A binder for this site had to cover a greasy surface while accommodating the charges around it. The target, a type II toxin-antitoxin system RelE/ParE family toxin from Runella, presented leucine, isoleucine, valine and aromatic side chains on two helices and a strand, interspersed with acidic and basic groups.

Target sequence: MAFQIIYSPNSQEDIREILVYLLDKWGFEASHNFSEFLIDTVDMLVQQPYAGRKHELLSSVREFRVKPHYLVYYSVLEEQQIIHVLNIVDSRRKR

Starting binder, an 89-residue miniprotein: MSSKELFRVAVQFIEQDVIMDALEKKLDESEEVDEEFNENGRKVFLKVFEETLKAIDEDIKELKKILEEKGERLKRIMKRYKKKKKKQQ

The two are predicted to dock like this:
């Protein structure tokens, strides 16, 4: 069965902030490359929902890397067949 | 179904907004035009725009197919109904 994707308002805000940062610092192509990496990552998670590492504190949350140094936090809602994209963060600032 | 195309389109809409905001900000902050900045932004925007349109067209094709399948099911139901109605006569 194919998982469906839903995404939170927080994740939309995260995506916008990352795209703005990358555009400002590295230009239009670098910003666009991130969007492609993110889309590819979420497409892979649809095929392998449990590929991400479990969150240290939140047992229902998983994380997976988006090139080059971002993390997608997501939940797998198996009964509903949903991958819920929660946040995207810079892994270099993860503490 | 089409949920991954919806995510792709959502990301691509955000990307398009970010590009346009950057182009407008450059115009607002400078009295002179920056041709290279504008050309680079427009090039990337058009690439994303075409990809977004393609993804939307694929979703519409799928929704039309689903709708057609529902229509065929109704036709089969009406065929069964007509057969039963004839037998009551």
């Amino acid at each position: 069965m194919a998982f469906q994707i839903i995404y939170s308002p927080n994740s939309q805000e995260d995506i916008r902030e990352i795209l703005v940062y990358l555009l400002d610092k590295w230009g239009f192509e670098a910003s666009h490359n991130f969007s492609e990496f993110l889309i590819d990552t979420v497409d892979m998670l649809v095929q392998q929902p449990y590929a991400g590492r479990k969150h240290e504190l939140l047992s229902s949350v998983r994380e997976f890397r988006v090139k080059p140094h971002y993390l997608v936090y997501y939940s797998v809602l198996e009964e509903q067949q949903i991958i819920h994209v929660l946040n995207i963060v810079d892994s270099r600032r993860k503490r | 179904m089409s949920s991954k195309e919806l995510f792709r389109v959502a990301v691509q809409f955000i990307e398009q907004d970010v590009i346009m905001d950057a182009l407008e900000k450059k115009l607002d902050e400078s009295e002179e035009v920056d041709e290279e900045f504008n050309e680079n932004g427009r090039k990337v925007f058009l690439k994303v725009f075409e990809e977004t349109l393609k993804a939307i067209d694929e979703d519409i094709k799928e929704l039309k197919k689903i709708l057609e399948e529902k229509g065929e099911r109704l036709k089969r139901i009406m065929k069964r109904y007509k057969k039963k109605k004839k037998k009551q006569q």

The binder laid its first helix along this surface, while its second helix met the target around Phe28 and His32. All structures and outcomes here were computed rather than measured, with each verdict resting on a modelled interface. Each design was made from, and compared with, the best so far, called the parent sequence.

## Design 1: positions 36, 38, 51 and 88

The binder received Glu36Lys, Asn38Ser, Glu51Ser and Gln88Asn. Its Glu51, on the second helix, had sat near the like charge of target Glu36, while the other three had no consistent target contact.

The calculation favored this design, which became the parent sequence. Ser51 only grazed target Glu36, and the other new residues still made no lasting contact. Binder Lys4, Phe7 and Val18 gained packing against target Asp43, Ile39 and Arg16, respectively. Relief of charge repulsion was a plausible cause, although no edit was tested alone.

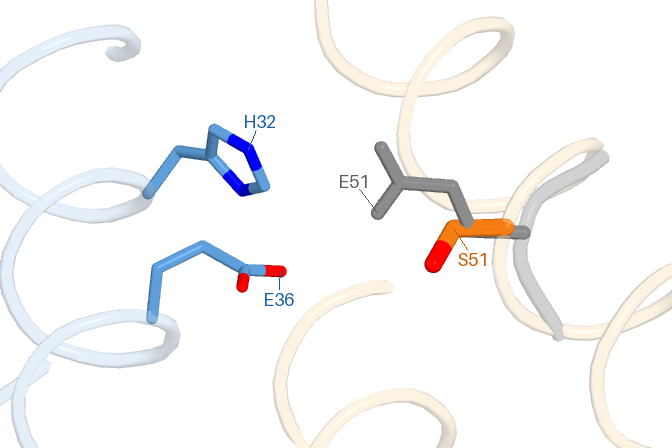
Glu51Ser near target His32 and Glu36, with the old side chain gray, the new one orange and target residues blue. These views use one predicted model apiece and draw its polar contacts as dashes; the discussion ignores those that don't recur across predictions.

## Design 2: positions 7, 17, 18 and 37

Phe7Leu, Asp17Trp, Val18Gln and Phe37Val came together. Binder Phe7 had nestled among target Ile5, Tyr7, Leu38, Ile39 and Val42. Asp17 had brushed target Arg16, Val18 had met target Arg16, Leu19 and Val20, and Phe37 had rested on target Phe28.

The design ranked far worse and yielded no reliable binding pose. Shrinking two aromatic residues and making a nonpolar contact polar may have undermined the packing, but the effects could not be separated.

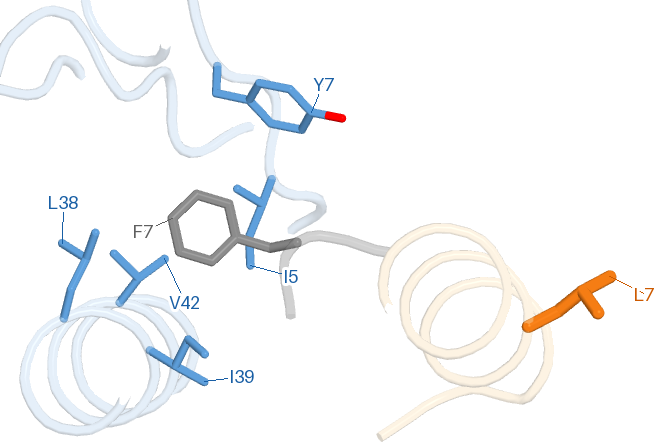
Phe7Leu overlaid on the parent's pose, with target Ile5, Tyr7, Leu38, Ile39 and Val42.

## Design 3: position 53

Leu53Ala shortened a side chain on the binder's second helix that had no regular contact with the target.

This edit was predicted to stabilize the complex greatly, and it joined the earlier four in the parent sequence. Ala53 made no steady contact either, and binder Val18 lost its packing on target Arg16. The contacts did not explain the gain, which may have arisen indirectly from how the binder's helices fitted together.

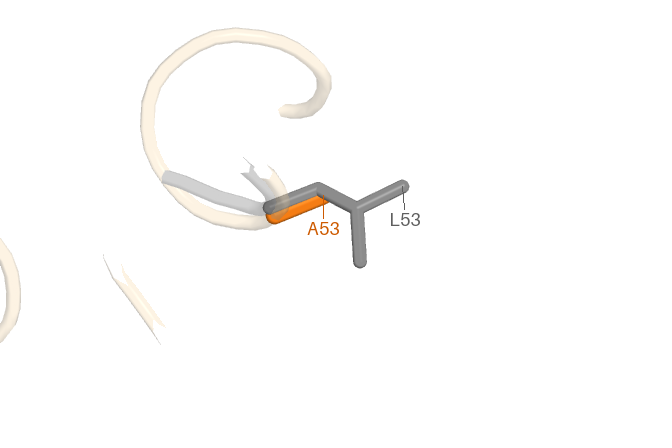
Leu53Ala, with no target residue close enough to be drawn.

## Design 4: positions 6, 7, 15 and 19

Leu6Met, Phe7Ile, Glu15Asp and Ile19Leu all fell on the first helix. Binder Leu6 had skimmed target Tyr7, Phe7 had filled its nonpolar patch, and Ile19 had touched target Phe28. Glu15 had lain against target Leu19 and His32, hydrogen bonding to His32 and Ser35.

The calculation strongly disfavored the set, and no dependable pose emerged. Each edit preserved chemical character, suggesting that shape or reach mattered somewhere among them.

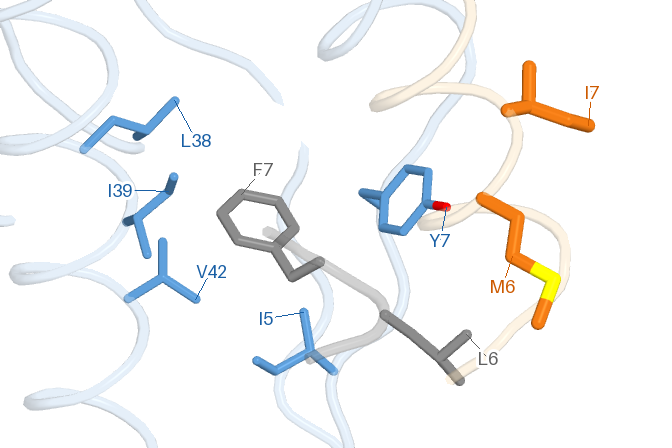
Phe7Ile and Leu6Met overlaid on the parent's pose, with target Ile5, Tyr7, Leu38, Ile39 and Val42.

## Design 5: position 15

Glu15Ser put a small hydroxyl side chain where the binder's glutamate had hydrogen bonded to target His32 and Ser35.

The ranking was essentially unchanged, and the parent sequence stayed. Ser15 merely brushed target Leu19, while binder Ser3 added contacts with target Gln4 and Ile5, and binder Lys47 reached target His32. The glutamate's hydrogen bonds appeared dispensable, or else these gains offset their loss.

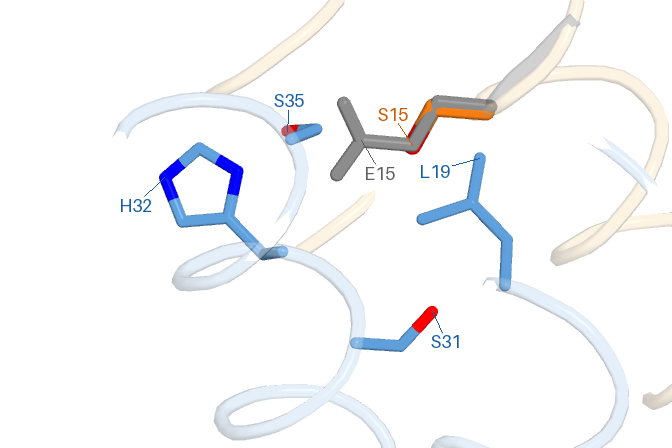
Glu15Ser beside target Leu19, Ser31, His32 and Ser35.

## Design 6: position 14

Ile14Phe enlarged a first-helix residue that had packed against target Gln12, Ile15 and Arg16.

A large destabilization of the complex was predicted. Phe14 kept the same partners, but binder Val11 lost contact with target Ile15. The ring may have been too bulky to let the neighboring helical turn sit closely.

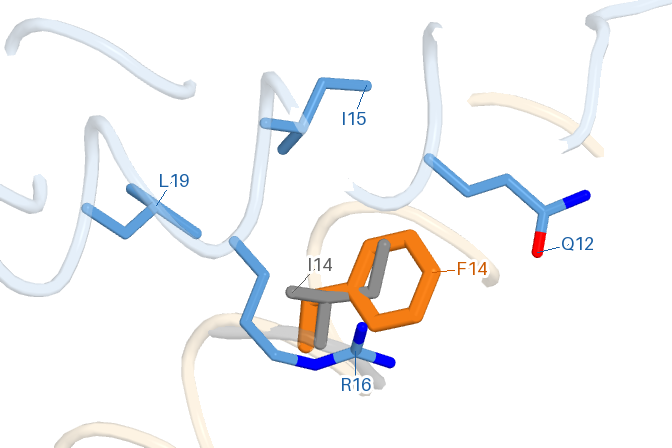
Ile14Phe beside target Gln12, Ile15, Arg16 and Leu19.

## Design 7: position 15

Glu15Lys reversed the charge of the binder residue lying against target Leu19, His32 and Ser35.

This design ranked far below the parent sequence. Lys15 hydrogen bonded to target His32 and Ser35 and formed a salt bridge with target Glu36, but left Leu19. Despite small gains elsewhere, binder Lys4 lost its salt bridge to target Asp43, and binder Phe7 and Val11 lost target Ile39 and Ile15, respectively. The new ion pair may have come at the expense of the helix's overall fit.

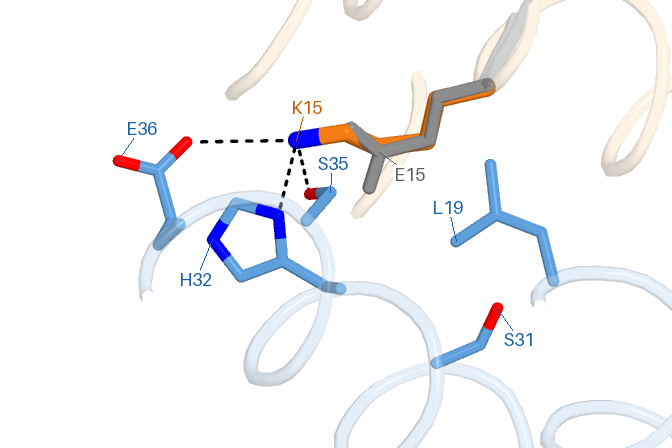
Glu15Lys with target Leu19, His32, Ser35 and Glu36.

## Design 8: positions 7, 8, 10 and 15

This design combined Phe7Leu, Arg8Gln, Ala10Leu and Glu15Arg. In the parent, binder Arg8 had paired with target Glu36 and lain across Ile39, and Ala10 had touched target Tyr7. Phe7 had occupied the patch around target Val42, and Glu15 the site by target His32.

The combination was heavily disfavored by the calculation, and the pose shifted. Leu7 retained only target Tyr7 and Val42, Gln8 kept Ile39 without the salt bridge, and Leu10 stayed on Tyr7. Arg15 hydrogen bonded to target His32 and Ser35 and paired with Glu36. Binder Ser3 lost its hydrogen bond to the backbone of target Ile5, and Val11 and Ile14 each shed packing. The helix seemed less well seated, though no single edit could be blamed.

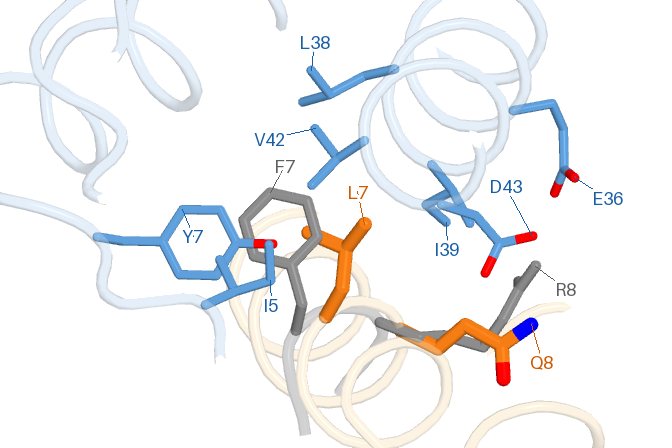
Phe7Leu and Arg8Gln with target Tyr7, Glu36, Ile39 and Val42.

## Design 9: position 8

Arg8His replaced the long, positive binder side chain that had crossed target Ile39 and paired with Glu36.

The edit was predicted to destabilize the complex substantially. His8 kept target Ile39 and hydrogen bonded to Asp43, but no longer paired with Glu36. Binder Ser3 and Lys4 gained packing on target Ile5, while Lys4 lost its salt bridge and Phe7 and Val11 each lost a nonpolar contact. Histidine, shorter and mostly neutral, probably lacked the necessary reach and charge.

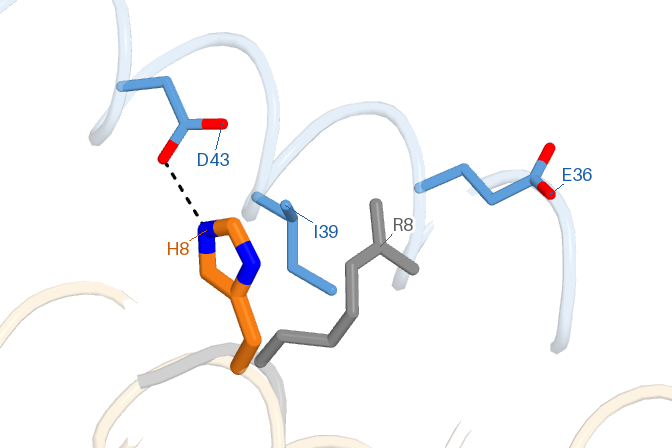
Arg8His near target Glu36, Ile39 and Asp43.

## Design 10: positions 15, 17, 18 and 48

The edits were Glu15Asp, Asp17Glu, Val18Ala and Val48Ala. Binder Glu15 and Val48 had both touched target His32, Asp17 had grazed target Arg16, and Val18 had covered target Leu19 and Val20.

The design ranked much worse, with no credible placement on the target. The alanines would have removed nonpolar surface, but Glu15Asp, shared with design 4, was also a suspect.

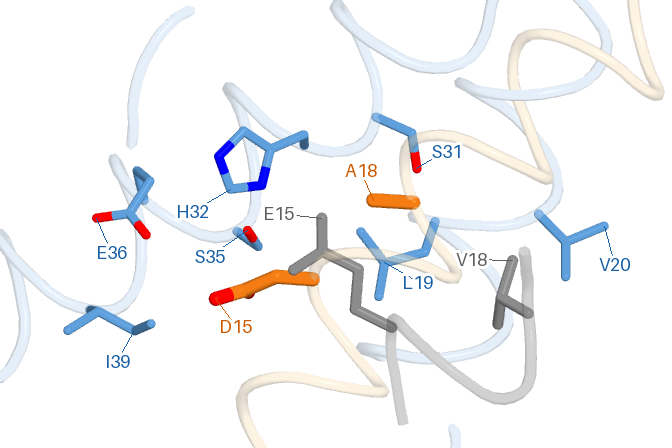
Glu15Asp and Val18Ala overlaid on the parent's pose, with target Leu19, Val20, His32 and Ser35.

## Design 11: positions 3, 8, 18 and 37

Ser3Val, Arg8Lys, Val18Pro and Phe37Tyr were introduced together. Binder Ser3 had touched target Gln4 and hydrogen bonded to the Ile5 backbone. Arg8 had met target Glu36 and Ile39, Val18 target Leu19 and Val20, and Phe37 target Phe28.

The calculation disfavored this design by a wide margin and left its pose uncertain. Proline tends to disrupt helices and valine lacks serine's hydroxyl, so several causes were possible.

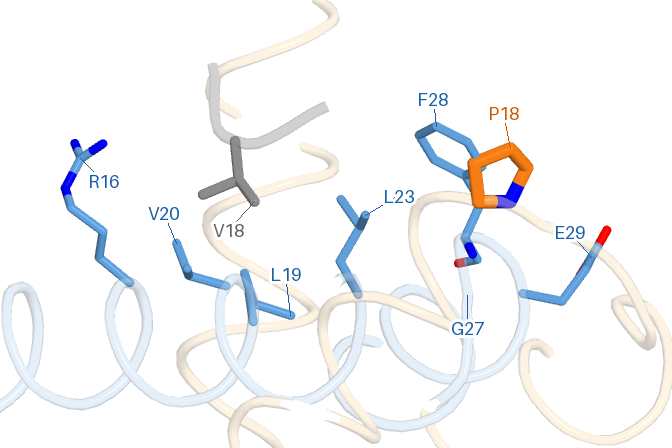
Val18Pro overlaid on the parent's pose, with target Arg16, Leu19, Val20 and Leu23.

## Design 12: position 15

Glu15Asp, now alone, shortened by one methylene the binder side chain that had touched target Leu19, His32 and Ser35.

It ranked far worse, and no trustworthy pose was found. This edit could therefore have sufficed to account for designs 4 and 10. Since serine was tolerated, shortness alone was an unlikely cause. Aspartate may have held its charge where it could neither find partners nor reach water.

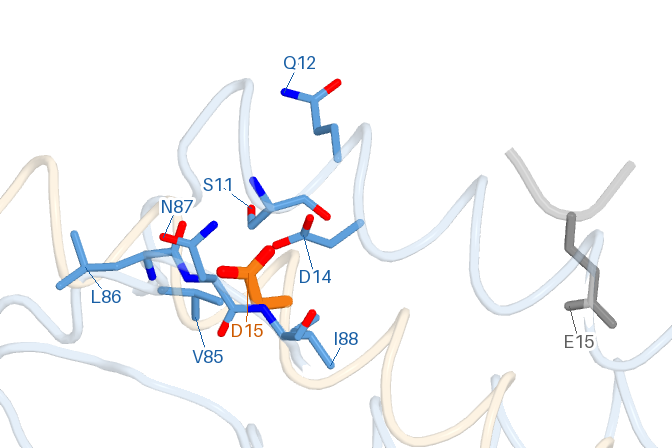
Glu15Asp overlaid on the parent's pose, with target Ser11, Gln12, Asp14 and Val85 through Ile88.

## Design 13: position 15

Glu15Leu removed the binder carboxylate that had hydrogen bonded to target His32 and Ser35, leaving a nonpolar side chain.

The calculation was about neutral, so the parent sequence was retained. Leu15 packed against target Leu19, Ser31 and His32, and binder Lys47 again reached His32. Together with serine, this suggested that the position could do without both charge and hydrogen bonds.

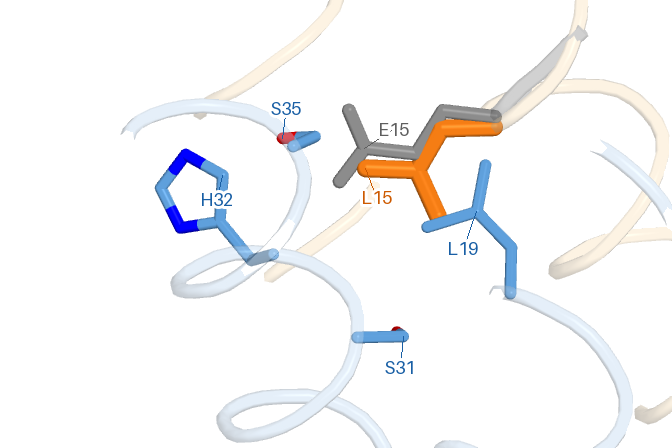
Glu15Leu beside target Leu19, Ser31, His32 and Ser35.

## Design 14: positions 8, 10, 18 and 47

Arg8Asn, Ala10Val, Val18Tyr and Lys47Glu touched both interface helices. Binder Arg8 and Lys47 had formed salt bridges with target Glu36 and Glu29, respectively. Ala10 had abutted target Tyr7, and Val18 target Leu19 and Val20.

The complex was predicted to be much less stable, and its pose was unresolved. Losing both ion pairs, facing target Glu29 with an acid and crowding two small positions could each have contributed.

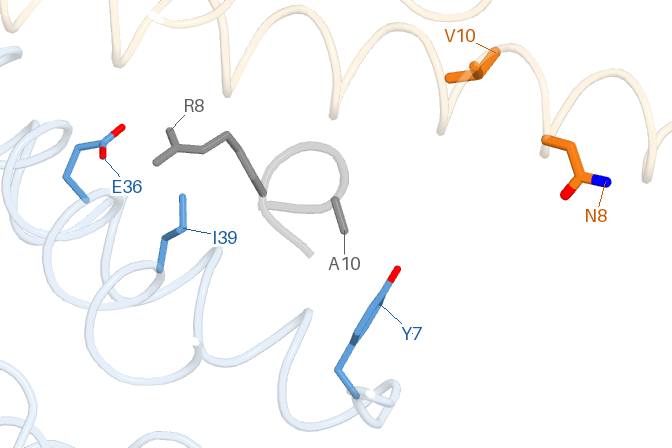
Arg8Asn and Ala10Val overlaid on the parent's pose, with target Tyr7, Glu36 and Ile39.

## Design 15: positions 7, 8, 12 and 14

The binder took on Phe7Val, Arg8Asp, Gln12Tyr and Ile14Asp. Its Phe7 had filled the nonpolar patch, its Arg8 and Gln12 had both engaged target Glu36, and its Ile14 had met target Gln12, Ile15 and Arg16.

This design ranked far lower, with no convincing docked arrangement. Acids facing target Glu36 and Ile15 were probably poor matches, and valine would have covered less than phenylalanine, though their shares remained unknown.

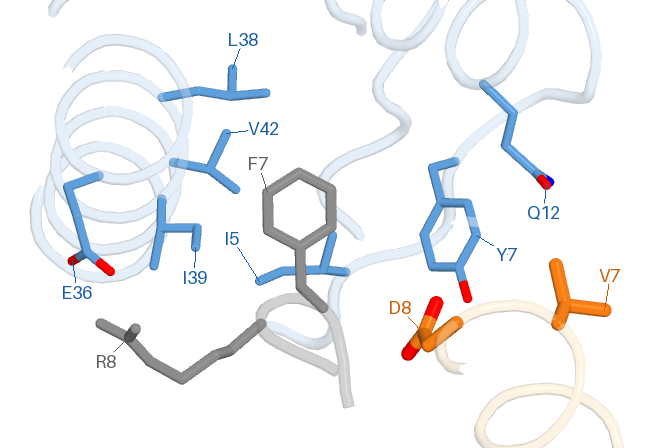
Phe7Val and Arg8Asp overlaid on the parent's pose, with target Tyr7, Glu36, Ile39 and Val42.

## Design 16: position 8

Arg8Phe put an aromatic ring where the binder's arginine had contacted target Glu36 and Ile39.

The calculation strongly disfavored it. Phe8 packed on target Ile39 and Asp43, without a salt bridge. Binder Ser3 and Lys4 gained target Ile5, Phe7 traded target Ile39 for Ile15, and Glu15 lost target Leu19. As with histidine, a ring apparently could not replace arginine's flexible stem and charged tip.

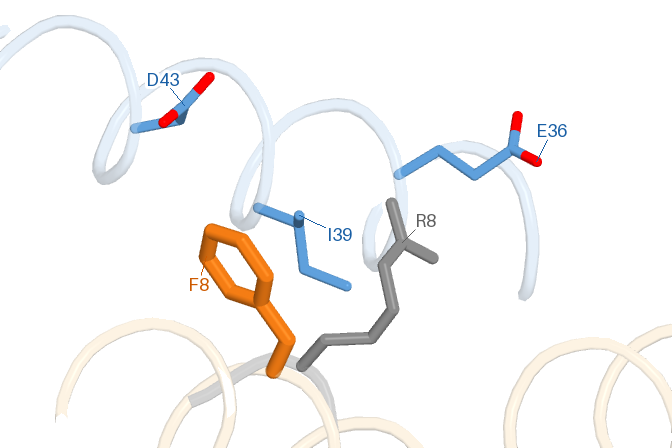
Arg8Phe near target Glu36, Ile39 and Asp43.

## What the target wanted

Design 3 was the overall best, carrying Glu36Lys, Asn38Ser, Glu51Ser, Leu53Ala and Gln88Asn. It ranked far better than the start, with a confidently predicted interface.

Final binder: MSSKELFRVAVQFIEQDVIMDALEKKLDESEEVDEKFSENGRKVFLKVFESTAKAIDEDIKELKKILEEKGERLKRIMKRYKKKKKKNQ

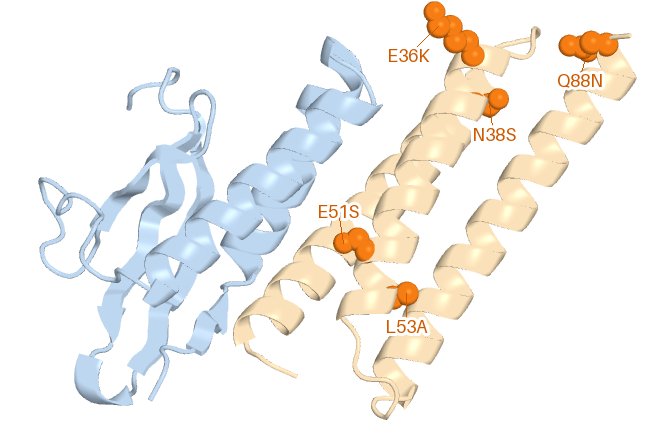
The final complex, with the target pale blue, the binder pale orange and the side chains that differ from the start as orange spheres.

The predictions favored a closely fitted, nonpolar face on the binder's first helix: Phe7 among target Ile5, Tyr7, Leu38, Ile39 and Val42, followed by Ala10, Val11, Ile14 and Val18. Binder Ile19, Leu23, Phe37, Asn40 and Val44 surrounded target Phe28. Of these positions, only 14 was edited alone, and it preferred isoleucine to a bulky ring. The case for keeping Phe7 and Val18 rested on their contacts and on combined edits.

Around that face, the favored design paired binder Lys4, Arg8 and Lys47 with target Asp43, Glu36 and Glu29, and Arg8 outranked both histidine and phenylalanine. Binder position 15 accepted glutamate, serine or leucine, but aspartate and lysine were strongly disfavored. On the second helix, the predictions favored alanine at 53 and, less certainly, a neutral residue at 51. They argued against adding bulk at 14, removing the positive charge at 8, or gaining a salt bridge at the cost of the surrounding packing.